Our starting design is a 115-residue nanobody set against an antibiotic biosynthesis monooxygenase from Gammaproteobacteria. Structures and binding effects here are all computed, and none has been measured.

Target sequence: MIYVTAELQIKPEVDLIQAKQQIQTFCSDMESEVGCVQATATYDVEDERRVILWERYQDQAAIEAHFAMPHTQAFIALGLTELVKATNSRF

Starting nanobody: EVQLVESGGGLVQAGESLRLSCAASGSSVADLNAGWYRQPPGKQREGVAAILTTGTLVYAESVKGRFAISKANAKNTVYLQMNSLRPEDTAVYYCKVWDGTTDYWGQGTQVTVSS

The predicted pose of the binder on its target:
Amino acid sequence: MIYVTAELQIKPEVDLIQAKQQIQTFCSDMESEVGCVQATATYDVEDERRVILWERYQDQAAIEAHFAMPHTQAFIALGLTELVKATNSRF
Amino acid sequence: EVQLVESGGGLVQAGESLRLSCAASGSSVADLNAGWYRQPPGKQREGVAAILTTGTLVYAESVKGRFAISKANAKNTVYLQMNSLRPEDTAVYYCKVWDGTTDYWGQGTQVTVSS
């Protein structure tokens, strides 16, 4: 099991409600992937434009499959967020 | 445009095996990522197995060791060998292929496993 936290910043010109809806749809799509166990978005209590995605993958191959998915590329292409930091960890 | 035709579903008893086939046309499966997804009764569609163009294999934990995905490039066909079937494997099974920008889905084949 590989645990991932991905910190995203919703761009200032992007509508917050639309961004949250698209992020929620993306998380739902991620949980449909083979080997993606969890994809949960949470928002910083002091700045809702700062997002933490809590992700769990069965293994590295599942992470590779995630980046091969069209919904991942489509989300990136929307340009709603910038990646601040991603951290992969395991027990 | 890629078209996918699934076959091989049916009614079987627990412990038996089935082999699903997904015949592709309109593009070579050698150039596409491929996977099998299933929708159990009353549940959301979930991923079962994938084979990437790199040769990487991914399996849902619930099917590891029982199911095997493969491609036969000469037949332009993707397979799912399902062994040691359980009632909880009952679902409509869908073939999917993708190239990073576009998904193509089959129409699905029913697999029913009786106890």

Residues are numbered sequentially along each chain, not by an antibody scheme. The nanobody's CDR2 lies along a target helix: Leu52 rests on the target's Glu64 and Ala65, Thr56 on Ala61 and Glu64 (to which it also hydrogen-bonds), and Val58 on Ala61, Ala62 and the loop residue Val34. From the framework, Tyr37 also meets Val34, and Lys64 forms a salt bridge with the target's Asp59. In CDR3, Trp98 hydrogen-bonds to the backbone of the target's Ala68 and covers Met69 and Pro70, while Asp103 leans on Pro70.

Every mutation is in the nanobody, and each mutant is built from, and compared with, the best design so far.

Should Leu52Tyr be considered a gain-of-binding mutant? Prediction: No, it loses binding. The CDR2 leucine fits against the target's Glu64 and Ala65, but with tyrosine the complex has no reliable pose. A large, rigid ring may be the wrong shape for a spot so close to the helix.

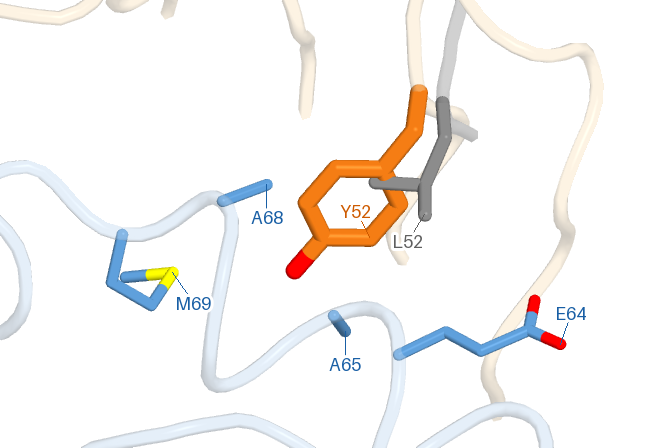
Leu52Tyr by the target's Glu64, Ala65, Ala68 and Met69, with the old side chain gray, the new one orange and target residues blue. These views use one predicted model apiece and draw its polar contacts as dashes; the text goes by what most predictions agree on, which may be fewer bonds.

Does Asn33Ile cost us anything in binding? Prediction: Yes, a great deal is lost. Asn33, in CDR1, only grazes the target's Ala68, yet the mutant finds no convincing placement. So faint a contact cannot explain the loss; perhaps the asparagine helps shape the binding loops.

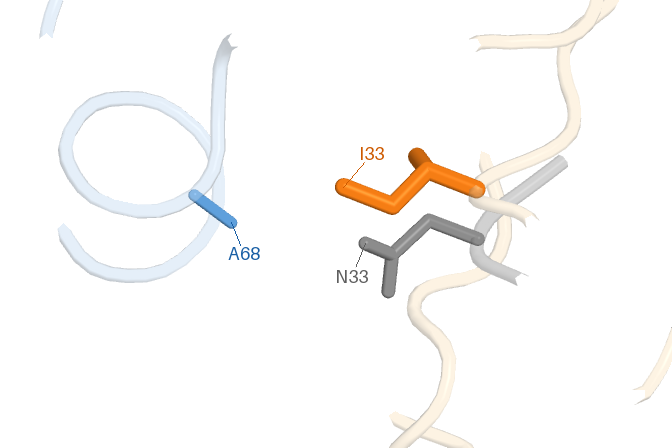
Asn33Ile near the target's Ala68.

Is Trp98Ile likely to strengthen binding? Prediction: No, it probably weakens it severely. The CDR3 tryptophan both spreads over the target's Met69 and Pro70 and hydrogen-bonds to the Ala68 backbone. Isoleucine has neither the broad ring nor a side-chain hydrogen-bond donor, which may be why no dependable pose remains.

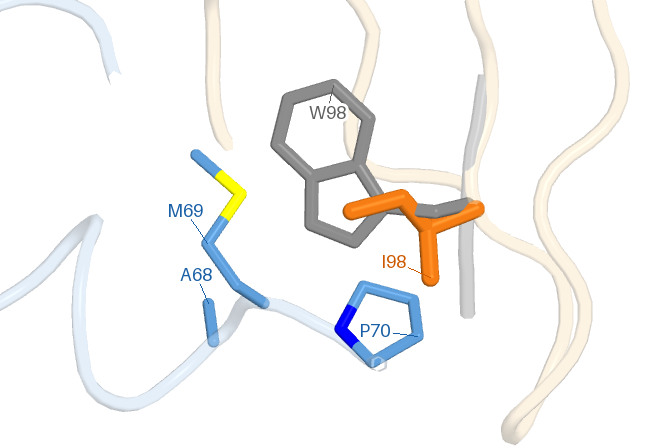
Trp98Ile, laid onto the earlier design's pose, with the target's Ala68, Met69 and Pro70.

Should Leu57Glu count as a gain-of-binding mutant? Prediction: Yes, it gains a lot. Both side chains merely brush the target's Ala61 from CDR2. The difference appears nearby, where the nanobody's Thr54 picks up a hydrogen bond to the target's Glu64. Any benefit therefore looks indirect, perhaps through how the loop settles. Glu57 is carried forward.

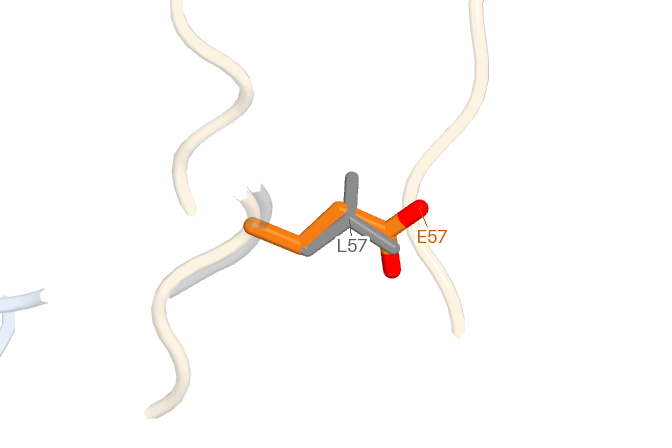
Leu57Glu, with no target residue close enough to draw.

Does Gly100Met cost us any binding? Prediction: Yes, the loss is large. The CDR3 glycine lightly touches the target's Pro70 and Gln73, whereas methionine presses against Gln73. An added contact is not automatically a benefit, and this one may not repay the cost of pinning down a long, flexible side chain.

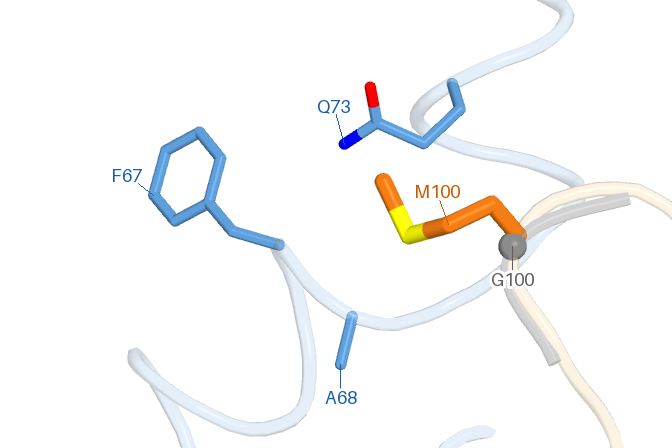
Gly100Met beside the target's Phe67, Ala68 and Gln73.

Is Leu52Met likely to tighten binding? Prediction: No, it is probably much weaker. Methionine keeps the contact with the target's Ala65 but gives up the one with Glu64. Since both side chains are hydrophobic and similar in size, leucine's branched shape seems to be what suits this stretch of helix.

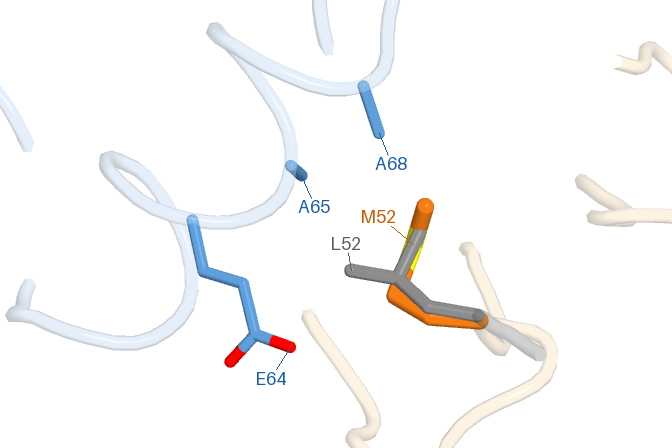
Leu52Met against the target's Glu64, Ala65 and Ala68.

Should Thr102His be considered a gain in binding? Prediction: No, binding is about neutral. Threonine and histidine alike just skim the target's Pro70, so this CDR3 position appears to have little to win or lose from the swap. Thr102 stays.

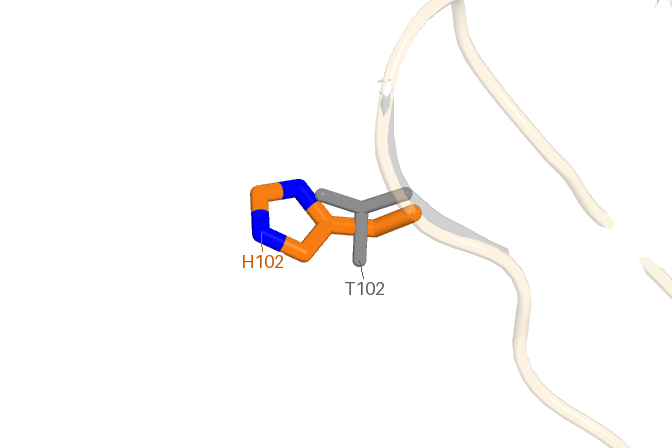
Thr102His, with no target residue within drawing range.

Does Glu57Ala cost us anything? Prediction: Yes, binding drops sharply. Alanine makes the same glancing contact with the target's Ala61 that glutamate does, so the contacts leave this unexplained. The result does suggest that the earlier gain took more than simply removing leucine.

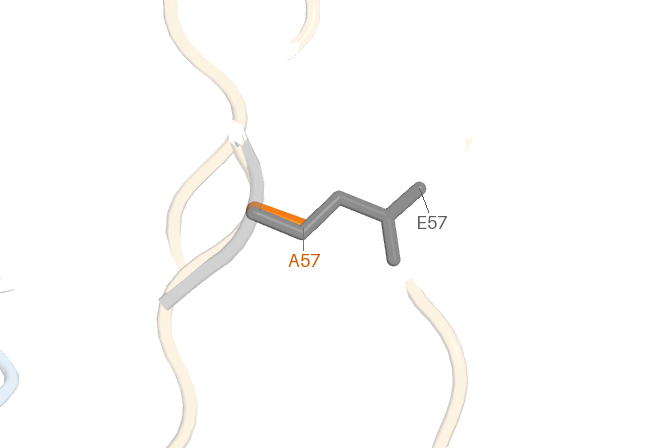
Glu57Ala, with no target residue near enough to show.

Is Ala50Ile/Val58Leu/Gly100Gln likely to strengthen binding? Prediction: No, it probably weakens it. In CDR2, Ala50 sits snugly on the target's Val34, while isoleucine only brushes Val34, Ala65 and Met69. Leu58 keeps Val34 and Ala62 but trades Ala61 for Gly35, and Gln100 in CDR3 settles on the target's Gln73.

The framework also loses both the Tyr37 contact with Val34 and the Lys64 salt bridge to Asp59. Extra bulk in CDR2 may be nudging the nanobody away, though no one mutation can be blamed.

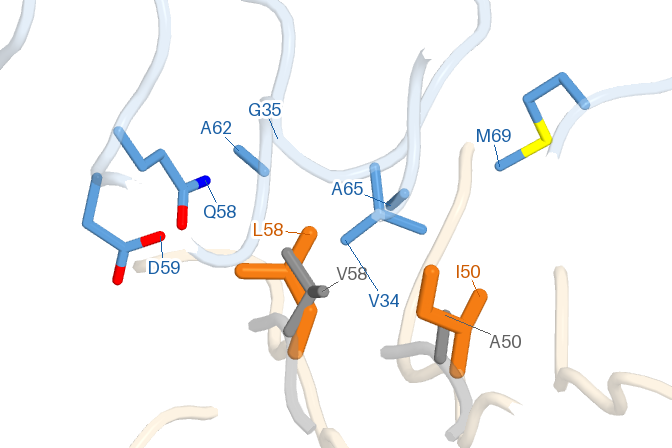
Val58Leu and Ala50Ile among the target's Val34, Gly35, Ala62, Ala65 and Met69.

Should Gly100Tyr be considered a gain-of-binding mutant? Prediction: Yes, it gains binding. Where glycine hardly reaches the target's Pro70 and Gln73, tyrosine lies against both Ala68 and Gln73. Methionine and glutamine engaged only Gln73, so a flat ring spanning the two may be the better match. Tyr100 joins Glu57 in the best design so far.

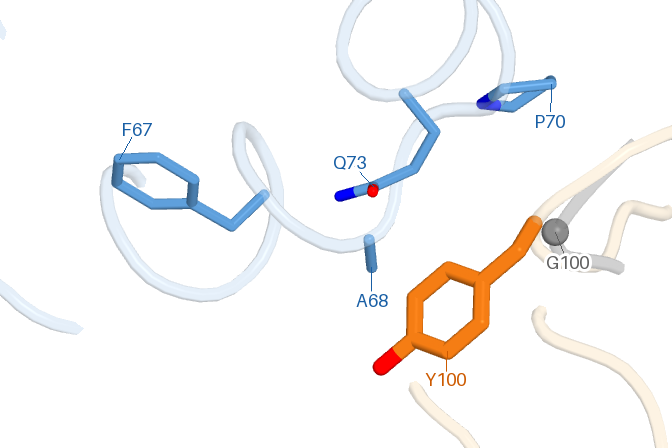
Gly100Tyr by the target's Phe67, Ala68, Pro70 and Gln73.

Does Glu57Leu cost us any binding? Prediction: No real cost; binding holds. Either residue just grazes the target's Ala61. This reverses a mutation that earlier brought a large predicted gain, and the contacts do not say why it now matters so little. Glutamate's advantage may depend on the rest of the design, which now includes Tyr100. Glu57 stays.

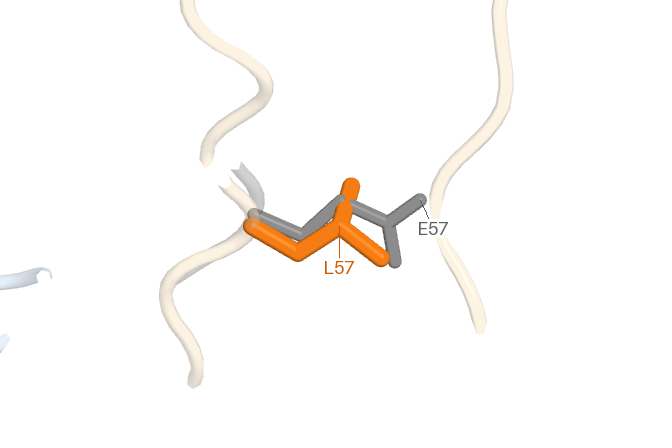
Glu57Leu, with no target residue close enough to appear.

Is Leu52Pro likely to improve binding? Prediction: No, it probably weakens it greatly. Leucine's fit against the target's Glu64 and Ala65 gives way to no trustworthy pose at all. Proline has less reach and restricts the backbone, so it may spoil both the packing and the shape of CDR2.

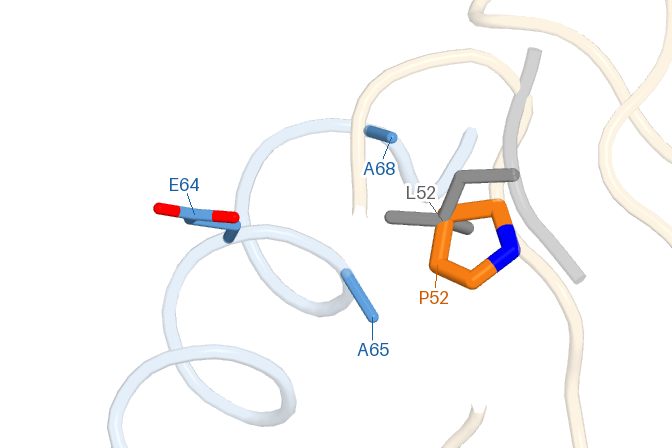
Leu52Pro near the target's Glu64, Ala65 and Ala68.

Should Tyr59His count as a gain in binding? Prediction: No, it is roughly neutral. The CDR2 tyrosine lightly touches the target's Val34 and Gln58, and with histidine a backbone hydrogen bond to Gln58 appears. That bond seems to add little by itself, and Tyr59 stays in the best design so far.

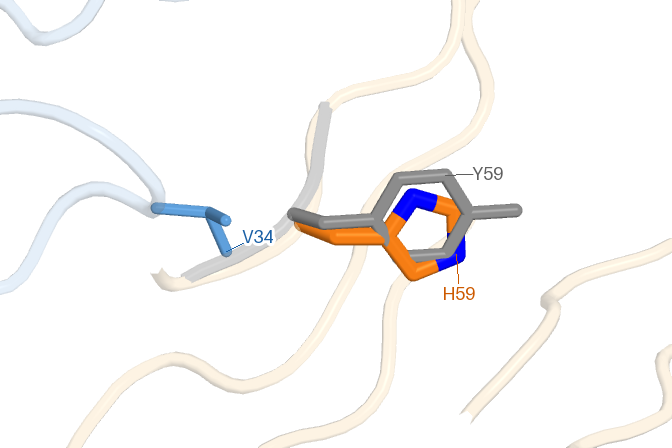
Tyr59His near the target's Val34.

Does Leu52Asn cost us anything in binding? Prediction: Yes, and heavily. Asparagine is branched much like leucine, but its polar amide is probably a poor partner for the target's Ala65 and the carbon stem of Glu64. The mutant has no credible pose, suggesting that shape alone is not enough here.

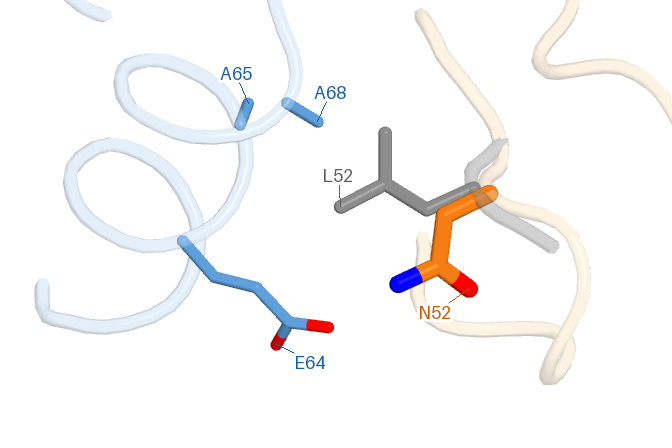
Leu52Asn, placed on the earlier design's pose, with the target's Glu64, Ala65 and Ala68.

Is Thr56Ser/Tyr59Phe/Tyr100Phe likely to strengthen binding? Prediction: No, it is probably weaker. Ser56 keeps the hydrogen bond to the target's Glu64 but, lacking threonine's methyl group, no longer nestles against Ala61 and Glu64. Phe59 still skims Val34 and Gln58, and Phe100 still lies on Ala68 and Gln73.

Elsewhere, the nanobody's Thr54 gains packing on Glu64, while Trp98 loses its hydrogen bond to the Ala68 backbone. These conservative swaps come together, so we cannot tell which is responsible.

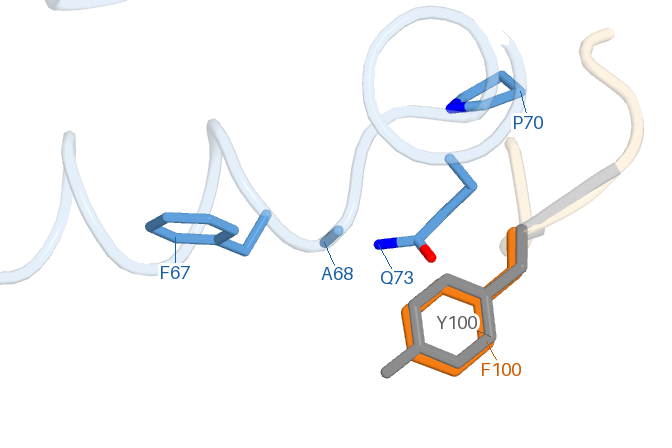
Tyr100Phe beside the target's Phe67, Ala68, Pro70 and Gln73.

Should Ala50Asp/Tyr59His/Asp103Glu be considered a gain-of-binding mutant? Prediction: Yes, it gains binding. Asp50 keeps alanine's contact with the target's Val34, His59 again makes a backbone hydrogen bond to Gln58, and Glu103 touches Pro70 more loosely than aspartate did. The nanobody's framework Glu61 also comes to rest on Gln58.

A firmer hold on that target loop could be the reason, but Tyr59His alone was predicted to be neutral and the other mutations are not isolated. All three are carried forward.

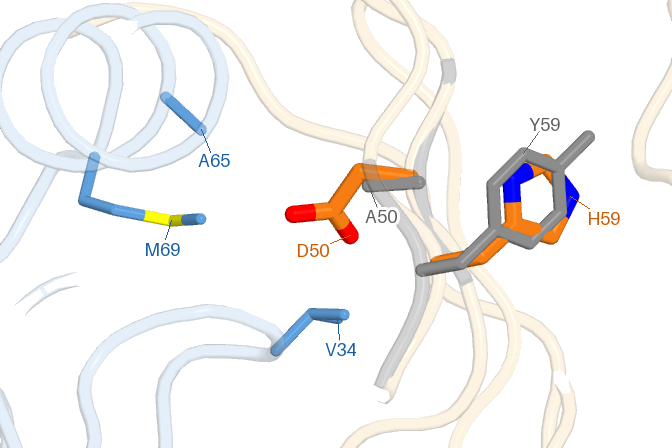
Ala50Asp and Tyr59His with the target's Val34, Ala65 and Met69.

Does Leu52Lys cost us any binding? Prediction: Yes, a large amount. Lysine could in principle pair with the target's Glu64, but no reliable pose emerges. A long, charged side chain apparently cannot replace leucine's compact, nonpolar fit on Glu64 and Ala65.

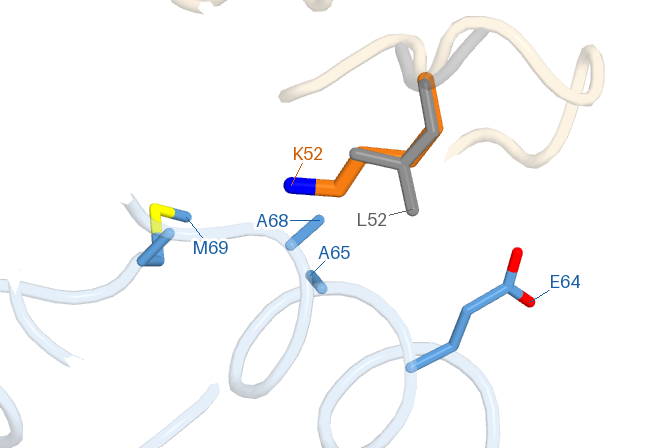
Leu52Lys, overlaid on the earlier design's pose, with the target's Glu64, Ala65, Ala68 and Met69.

Is Lys96Tyr likely to strengthen binding? Prediction: No, it probably weakens it a great deal. At the base of CDR3, lysine hardly touches the target's Met69, while tyrosine sits firmly against it. That extra contact does not explain a loss. Possibly the ring crowds the loop, or lysine's charge helps organize the acidic residues nearby on the nanobody.

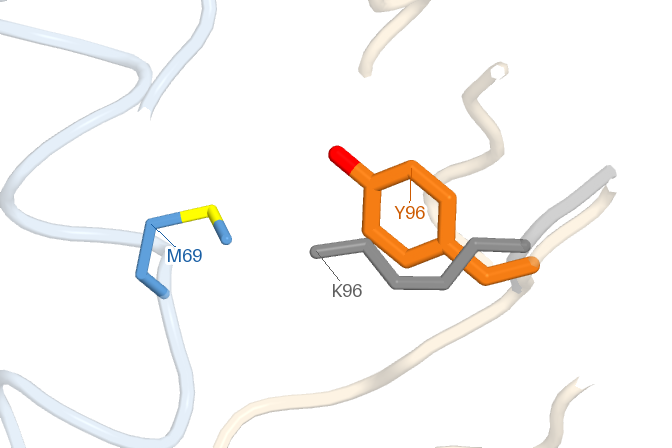
Lys96Tyr next to the target's Met69.

Should Asp99Tyr be considered a gain in binding? Prediction: No, binding is about unchanged. The CDR3 aspartate brushes the target's Ala68 and Pro70, and tyrosine makes no lasting contact. The nanobody's Thr101 now meets the target's Gln73 and Ala74, while Tyr100 slips off Ala68. These shifts may roughly cancel, and Asp99 stays.

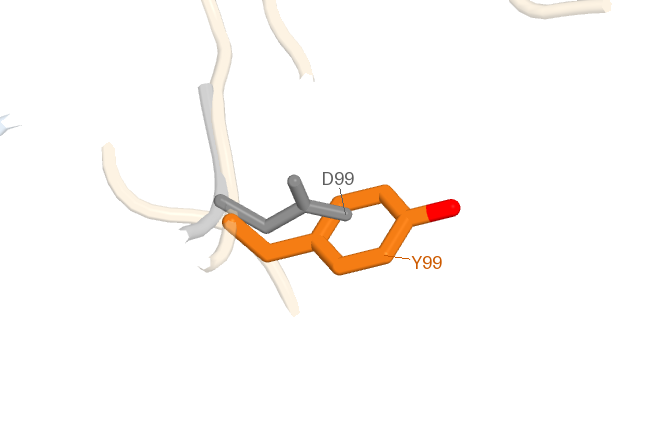
Asp99Tyr, with no target residue close enough to include.

The best design overall is Ala50Asp/Leu57Glu/Tyr59His/Gly100Tyr/Asp103Glu. It is predicted to bind far better than the starting nanobody, and its interface is modelled with confidence.

Final nanobody: EVQLVESGGGLVQAGESLRLSCAASGSSVADLNAGWYRQPPGKQREGVADILTTGTEVHAESVKGRFAISKANAKNTVYLQMNSLRPEDTAVYYCKVWDYTTEYWGQGTQVTVSS

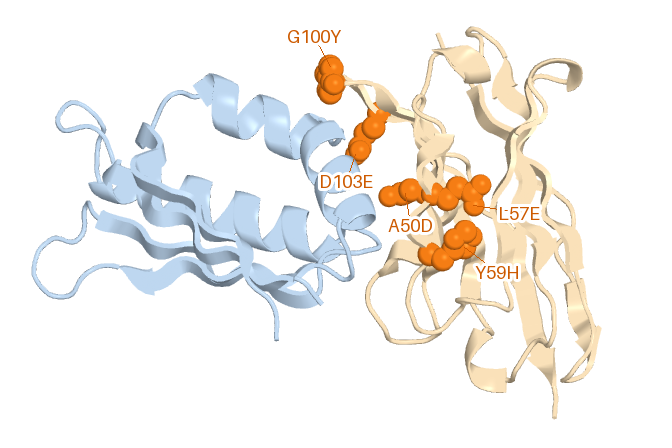
The final complex, with the target pale blue, the nanobody pale orange and side chains that differ from the start as orange spheres.

So what does this target want from a binder? Along the target helix carrying Ala61, Glu64 and Ala65, the predictions favor a branched, nonpolar leucine at nanobody position 52, where aromatic, unbranched, cyclic, polar and charged replacements all fare worse. Beside it, Thr54 and Thr56 offer hydroxyls to the target's Glu64. Over the target's Ala68, Met69, Pro70 and Gln73, they favor aromatic rings: Trp98, with its hydrogen bond to the target backbone, and Tyr100.

Around the target's Val34, the favored arrangement is the nanobody's Tyr37, Asp50 and Val58, without extra bulk at 50 and 58. The target's Gln58 and Asp59 take polar partners, with backbone hydrogen bonds from His59 and Glu61 and a salt bridge from Lys64. Asp50, His59 and Glu103 are supported only as a set.

The predictions also argue against treating light contacts as free to change. Positions 99 and 102 tolerate the swaps tried, but Asn33 and Lys96 are best left alone, and position 57 favors glutamate over alanine, with its edge over leucine depending on context. Avoid adding bulk just to touch more of the target, since Met100 and Tyr96 both add contact and are predicted to bind far worse.